Substitutions in a Minibinder Against YedL

The target was the putative N-acetyltransferase YedL from Bordetella.

Target sequence: MKRSAVMSTLLRPPQVFDSFDHFFSLTADGTLSCLGPLMRSAQAPGWLAGLKTAADTASVHGHVWERHTHGDELLSVVADHVVVHWCDGEHTSGQEDLPAGKSLLVPRGLWHRLELLCASQIFFLTPAQGGEHRKQEV

Starting binder sequence: MTRVERLVRAQIGQDAEIYKLEEKITEAGIKYAEVEYRLDGEDYLAILLFDKQNTNIVKDVSILRMVRN

Backbone model:
């Protein structure tokens, strides 16, 4: 049922957020919810989207391997330069250079970790749950 | 309870069993806390980045569920 949009629809005005202070949760029904200035809970439903400024490898826990068991992850480098190391936990491993403007699709189940060659800005879209982590072996 | 532990427990919960808490500095000069803890039967690593000008402010938090091989 469609009416003239101006007279019959309750609409929210658009909102402006500082992109580096907020993450967003996307649920299967298409709803986007803004999470607070710091995302403190990994229990958000659906997917998380965020833009992060990171000073160096340690700032993004680059010594920790991560994989997502509930879906694929998109990583996009908005500024500067990231190297993504990955492995399947068996015999196959690799690394991908992501200068500004490049994106990487990380398949579910694939271990990966980030190395920052310099301070970088990274956009991510990742499953909110199912994250598994393992320290890098020395 | 130390100041850093109080800030940590505000992020990970008061009931968390902390078995390691280290204060570190990244190469870029960012002070952070690295916390290994157990809560509700799961193992976690928490990383809290502090504001460069005021270390009573937590600027970023990562809560990482750790798994065994």
């Amino acid at each position: 049922m469609k009416r003239s949009a101006v007279m019959s629809t309750l609409l929210r005005p658009p909102q402006v957020f500082d992109s580096f202070d907020h993450f967003f949760s996307l649920t299967a029904d298409g709803t986007l919810s803004c999470l607070g200035p710091l995302m403190r809970s990994a229990q958000a439903p659906g997917w998380l989207a965020g833009l992060k400024t990171a000073a160096d490898t340690a700032s993004v826990h680059g010594h920790v391997w991560e994989r997502h068991t509930h879906g694929d992850e998109l990583l996009s480098v908005v500024a500067d330069h990231v190297v993504v190391h990955w492995c399947d936990g068996e015999h196959t491993s690799g690394q991908e250079d992501l200068p500004a403007g490049k994106s990487l699709l990380v398949p579910r189940g694939l271990w990966h970790r980030l190395e920052l060659l310099c301070a970088s800005q990274i956009f991510f879209l990742t499953p909110a749950q199912g994250g598994e982590h393992r320290k890098q072996e020395v | 309870m130390t100041r850093v532990e109080r800030l940590v427990r505000a992020q990970i919960g008061q009931d968390a069993e902390i078995y390691k808490l280290e204060e570190k500095i990244t190469e870029a000069g960012i002070k952070y806390a690295e916390v290994e803890y157990r809560l509700d039967g799961e193992d976690y690593l928490a990383i809290l980045l502090f504001d460069k000008q005021n270390t009573n402010i937590v600027k970023d938090v990562s809560i990482l569920r750790m798994v065994r091989n």

All structures and changes in binding were predicted by computation, and none was confirmed by experiment.

The first mutant combined R65N and N69Y, a change predicted to hurt binding relative to the template, the best design so far and here the starting binder. In the binder's fourth strand, R65 had formed a salt bridge with target E132. Asparagine preserved the backbone hydrogen bonding to target H133 but had no charge to offer the glutamate. At the binder's C terminus, tyrosine only grazed target R134, which N69 had both hydrogen-bonded to and rested against. Either loss could have mattered.

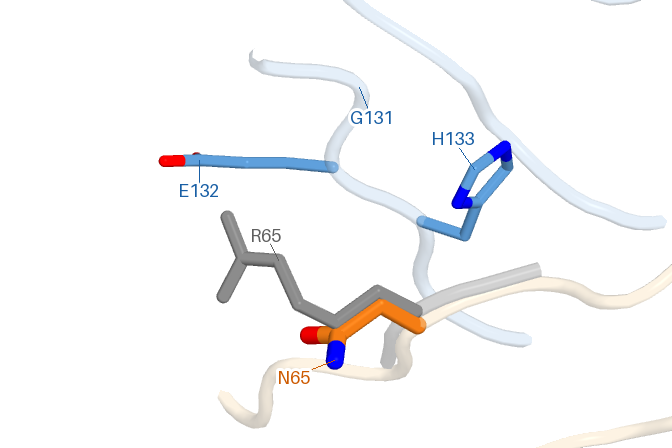
R65N near target G131, E132 and H133, with the old side chain gray, the new one orange and target residues blue. Each close-up shows one of several predicted models, with close polar atoms joined by dashes; the discussion ignores those that don't recur across predictions.

The A28L/E34M variant was predicted to bind the target much worse. Binder A28, in the loop after the first strand, had made a backbone hydrogen bond to target D56, whereas leucine lay against target A55 instead. In the second strand, methionine could not replace the hydrogen bond from E34 to target H63. Binder T26 also lost its bond to D56 and its contact with target A58, and binder N69 its bond to target R134. The disruption thus spread beyond the substituted residues.

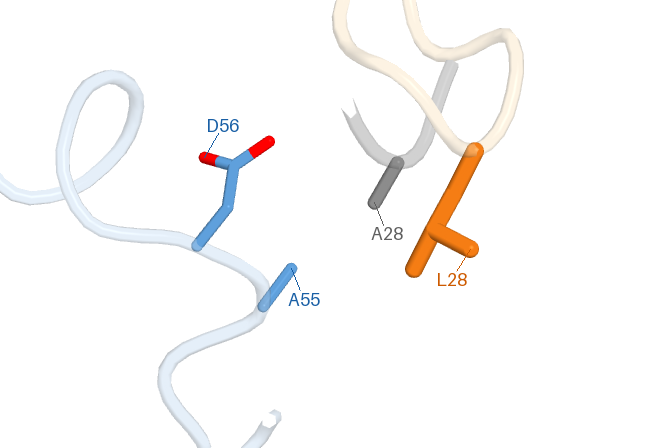
A28L beside target A55 and D56.

The E36P/L49D mutant seemed, in the model, to bind less strongly than the template. Proline removed the salt bridge between E36, in the binder's second strand, and target K135. It also lacks the amide hydrogen used in strand pairing. In the third strand, the short, charged aspartate failed to maintain the packing of L49 against target S59. Neither new residue made a lasting contact with the target.

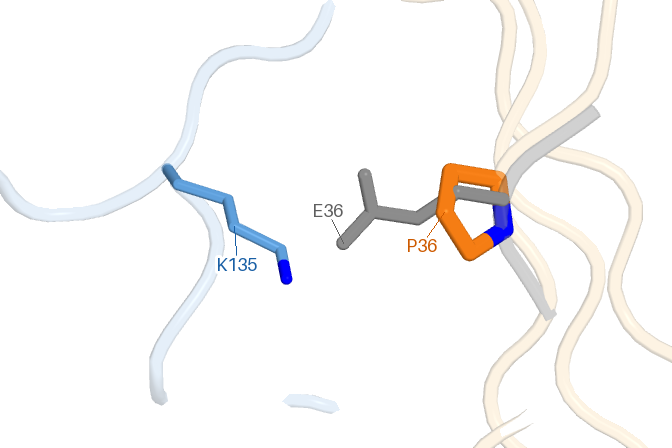
E36P with target K135.

The next mutant paired A28L with L64M, and its computed affinity was lowered. Methionine in the fourth strand touched the same target residues as L64, namely H61, V64 and H133. Binder L28 leaned on target A55 and D56, but both it and neighboring E27 lost their backbone hydrogen bonds to D56. A new salt bridge from binder E34 to target K135 apparently did not compensate, although the cost could not be assigned to one substitution.

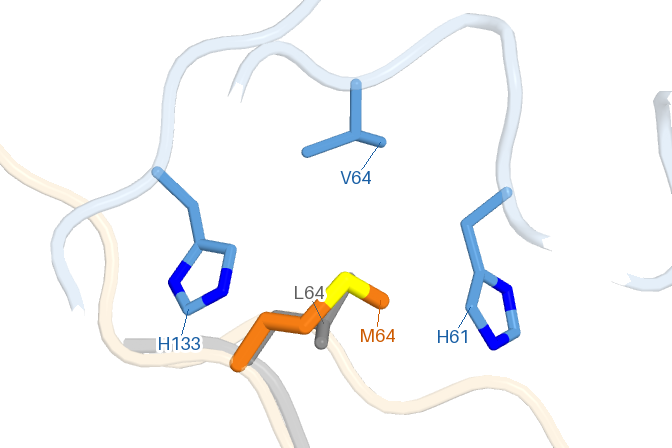
L64M among target H61, V64 and H133.

With S62N installed, the binder was predicted to be equivalent to the template. Serine in the fourth strand had only brushed target K52 and H61, and the larger asparagine settled against H61. Binder A28 and Y32 also gained contact with target D56 and A58, respectively. The extra contact brought no evident advantage, and serine was retained.

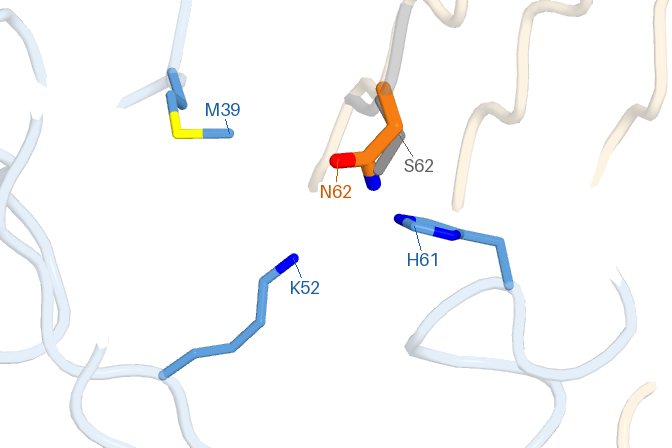
S62N near target M39, K52 and H61.

For L45Y together with R65H, the prediction was looser binding. Tyrosine in the third strand reached further than leucine, hydrogen-bonding to target H63 and lying against H63, V64 and K135. Histidine at binder position 65 kept the backbone bonds to target H133 but gave up the salt bridge to E132. Lost side-chain contact with E132 may have outweighed the gains, or the tyrosine may have fitted less well than its contacts suggested.

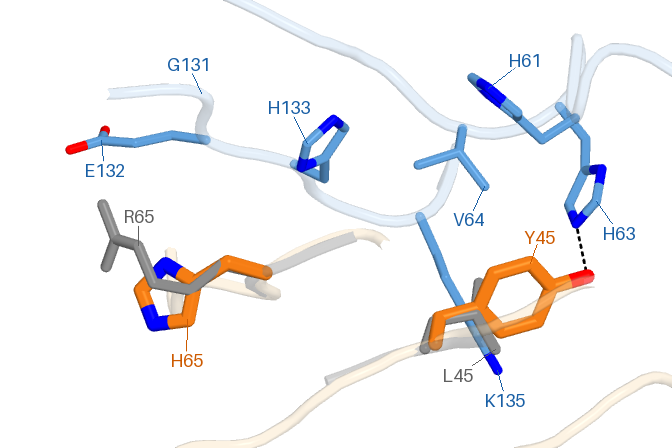
R65H and L45Y with target H61, H63, V64, E132, H133 and K135.

The T26S/M66N change was predicted to help binding. At the end of the first strand, serine kept the hydrogen bond to target D56 while shedding threonine's packing against D56 and A58. In the fourth strand, asparagine still touched target H133 but, unlike methionine, not R134. Binder A28 now rested on target A55 and D56, and binder I30 on target S59, although binder N69 lost its bond to target R134. Removing threonine's methyl group may have let the adjacent loop sit closer, but neither substitution was tested alone. This mutant became the template.

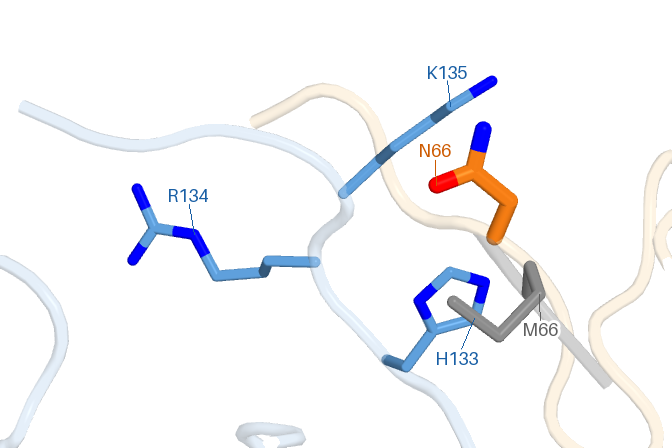
M66N beside target H133, R134 and K135.

The L64G variant was predicted to bind the target better. In the template, this fourth-strand leucine had pressed against target E66, G131, E132 and H133, whereas glycine made only faint contact with the last three. Elsewhere, binder L45 gained a backbone hydrogen bond to target H133, and binder E22 a salt bridge to target K135, though binder K20 also approached that like charge and some packing on target A55 and S59 was lost. Removing a bulky side chain probably allowed this stretch of the target to settle more favorably against the binder. G64 was carried forward.

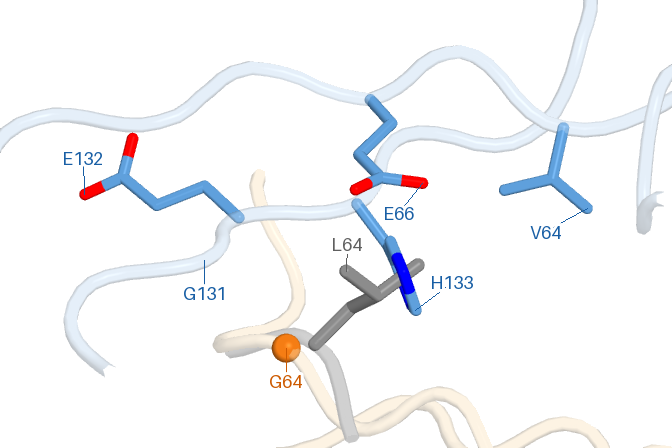
L64G with target V64, E66, G131, E132 and H133.

The L45A/I47A mutant appeared in the model to bind less strongly than the new template. Both substitutions shortened hydrophobic side chains in the third strand. A45 retained its contacts with target H133, including the backbone bond, but no longer reached target V64 or K135, while A47 still touched target H61. The salt bridge from binder E22 to K135 also disappeared. Unlike position 64, this pair of sites seemed to need some bulk to fill the interface.

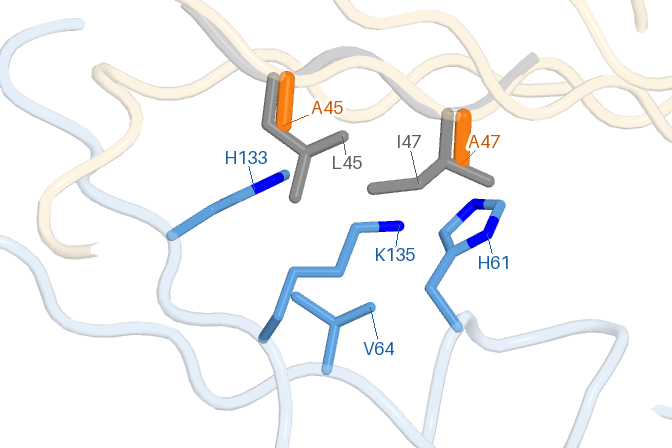
L45A and I47A facing target H61, V64, H133 and K135.

When S26R was combined with V58Y, the predicted affinity fell sharply. Arginine hydrogen-bonded to target S59 in place of D56. Binder A28 lost its hold on D56, and binder E27 moved close to that aspartate, bringing two negative charges together. In the loop before the fourth strand, tyrosine lost even the marginal contact of V58 with target L38. The long arginine plausibly displaced the loop that gripped D56, although the tyrosine may have contributed.

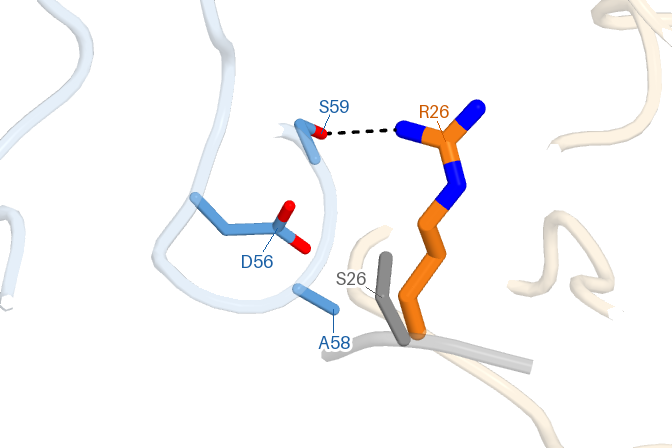
S26R near target D56, A58 and S59.

With R65Y installed, the binder was expected to perform about as well as the template. Tyrosine forfeited the salt bridge to target E132, yet it still lay against that residue and kept the backbone hydrogen bonds to target G131 and H133. The positive charge was therefore dispensable in this setting. Asparagine and histidine had not packed against E132, which suggested that covering it might matter, though both had been tested with a second substitution on an earlier template. R65 stayed.

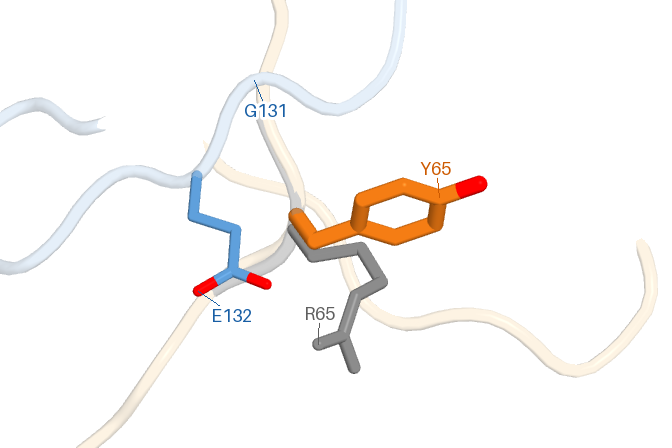
R65Y beside target G131 and E132.

As for E22G, the modelled binder held the target just as the template did. Glycine in the first strand abolished the salt bridge to target K135, while binder E36 came into contact with that lysine. Exposed salt bridges often contribute little because water competes for both charges, and this one seemed expendable. The template was unchanged.

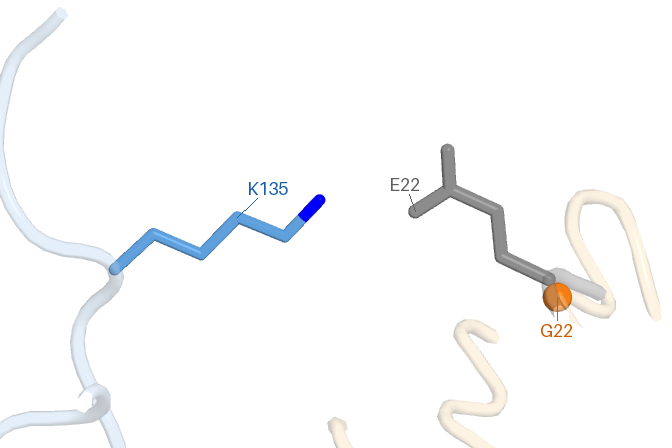
E22G with target K135.

The S26N/I30R change was predicted to hurt binding severely. Asparagine hydrogen-bonded to both target D56 and S59 and touched A58, but binder A28 no longer packed against D56. In the second strand, I30 had lightly touched target A55 and S59, and arginine found no stable partner. The contacts did not explain so large a decline. Crowding at position 26 was one possibility, consistent with the arginine mutant, and an unpaired charge at position 30 was another.

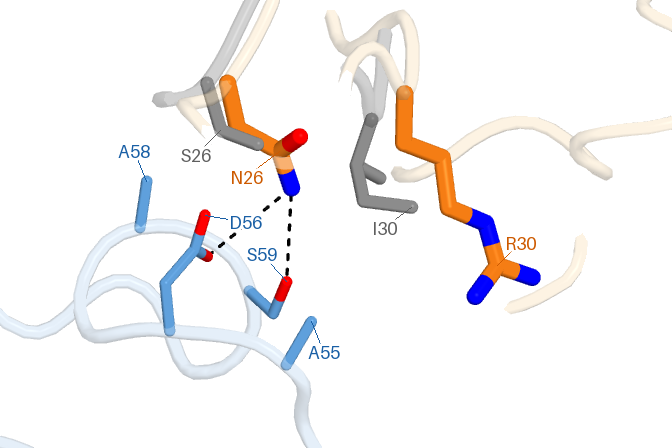
S26N and I30R near target A55, D56, A58 and S59.

The Y32W/L49E variant was computed to bind the target worse. Tryptophan in the second strand kept tyrosine's contact with target A58 and extended to H63. Glutamate traded the packing of L49 on target S59 for a salt bridge to target K52, and binder S62 lost contact with target H61. Both acidic replacements of L49 had now appeared in weaker mutants, suggesting a preference for a nonpolar side chain, although neither had been made alone.

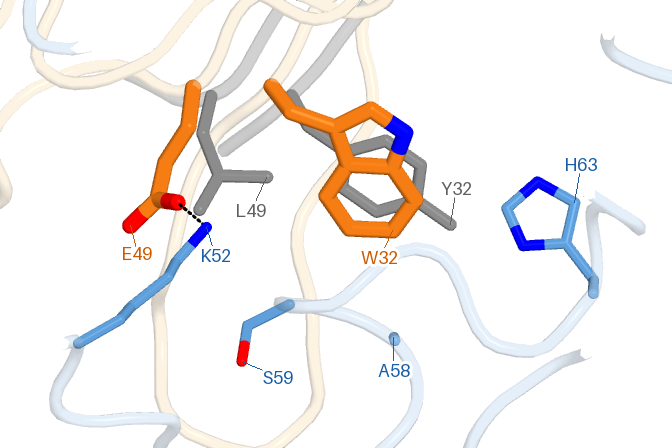
L49E and Y32W with target K52, A58, S59 and H63.

The A28L/I63V mutant seemed, by prediction, to bind about as strongly as the template. Leucine again touched target A55 and D56 at the expense of the backbone bonds from binder residues 27 and 28 to D56. Valine in the fourth strand, like isoleucine, scarcely met the target, but binder G64 gained a backbone bond to target H133 and binder I47 packed against it. These gains may have offset the losses. Leucine at position 28 was thus tolerable in this context, but neither substitution was kept.

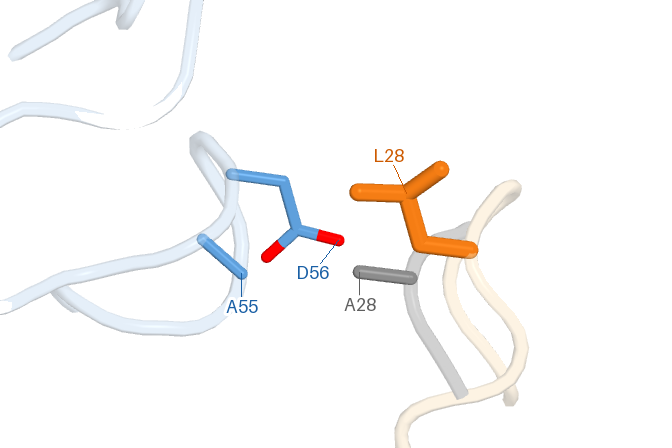
A28L against target A55 and D56.

The next mutant carried E34F and K59T, and its predicted affinity was neither raised nor lowered. Binder E34 had only grazed target K135 in this template, and phenylalanine found a nonpolar partner in target V64. At the start of the fourth strand, threonine skimmed target P37 and L38, much as lysine had skimmed L38, M39 and R40. Little was given up and apparently little gained, so the template stood.

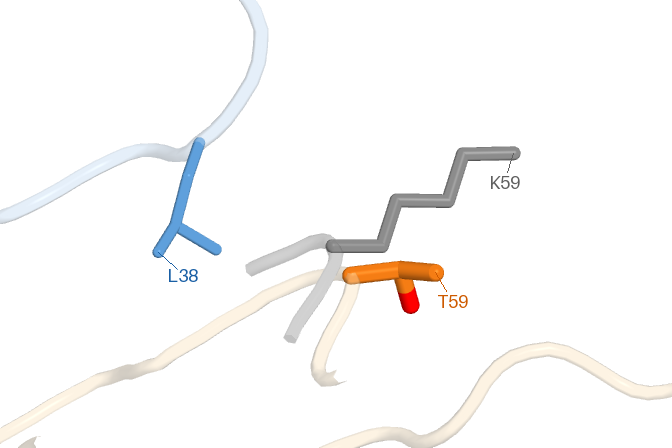
K59T near target L38.

With I47F and N66Y installed, the binder was predicted to be superior. Isoleucine in the third strand had packed only on target H61, whereas phenylalanine spanned H61, V64 and H133. A broad aromatic ring is well suited to a patch of histidine rings and valine methyl groups. Tyrosine at position 66 lay against target K135, where asparagine had merely brushed H133. Binder E22 lost its salt bridge to K135, and binder L45 its contact with target V64. Better packing probably accounted for the gain, though the share of each ring was unknown. Both substitutions entered the template.

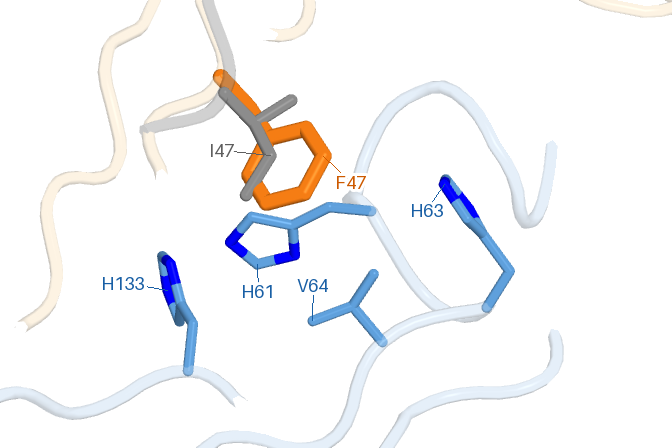
I47F among target H61, H63, V64 and H133.

For F47M with V61I, binding was predicted to match that of the template. Methionine reached the same target residues as phenylalanine, H61, V64 and H133, suggesting that size and hydrophobicity mattered more than aromaticity. In the fourth strand, isoleucine packed against target R40 but lost the backbone hydrogen bond that V61 had made to it. Binder G64 gained a backbone bond to target H133, while binder E34 lost a salt bridge to target K135. Neither substitution was adopted.

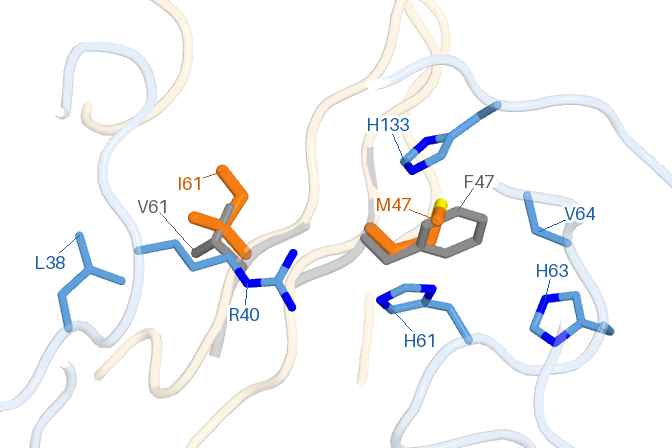
F47M and V61I with target L38, R40, H61, H63, V64 and H133.

The best design overall was therefore the starting binder with T26S, I47F, L64G and M66Y. It was predicted to bind far better than the start, and its interface was modelled with confidence.

Final binder sequence: MTRVERLVRAQIGQDAEIYKLEEKISEAGIKYAEVEYRLDGEDYLAFLLFDKQNTNIVKDVSIGRYVRN

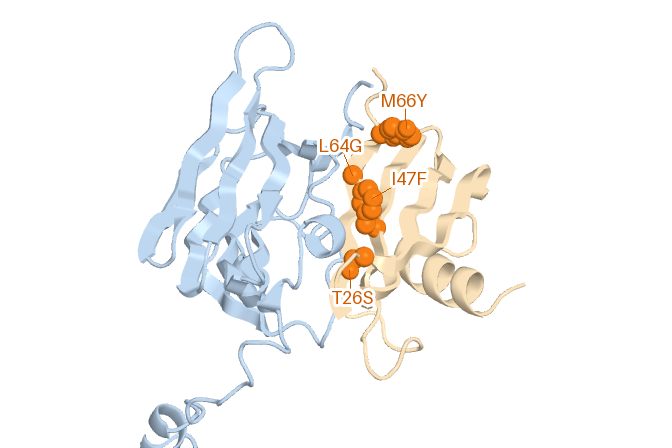
The final complex, with the target pale blue, the binder pale orange and side chains that differ from the start as orange spheres.

Taken together, the predictions favored a binder that pairs with the target's G131–H133 strand through the backbone of residues 65 and 67, with glycine at 64 leaving room. They favored a long or broad side chain at 65 against target E132, either arginine or tyrosine, and tyrosine at 66 against target K135. In the third strand, they favored leucine at 45 and 49 and a large hydrophobic residue at 47, phenylalanine or methionine, to cover target H61, V64 and H133. At target D56, they favored a compact loop, with serine at binder position 26 and alanine at 28 preserving the hydrogen bonds.

Salt bridges from binder D60 to target K52 and from E36 to K135 were present in both the starting and final models, but those from positions 22 and 65 could each be removed without predicted cost. The features to avoid, inferred mostly from paired substitutions, were larger side chains at 26, arginine at 30, proline at 36, acidic residues at 49 and truncation of both 45 and 47. Additional contacts alone were no guarantee of better predicted binding.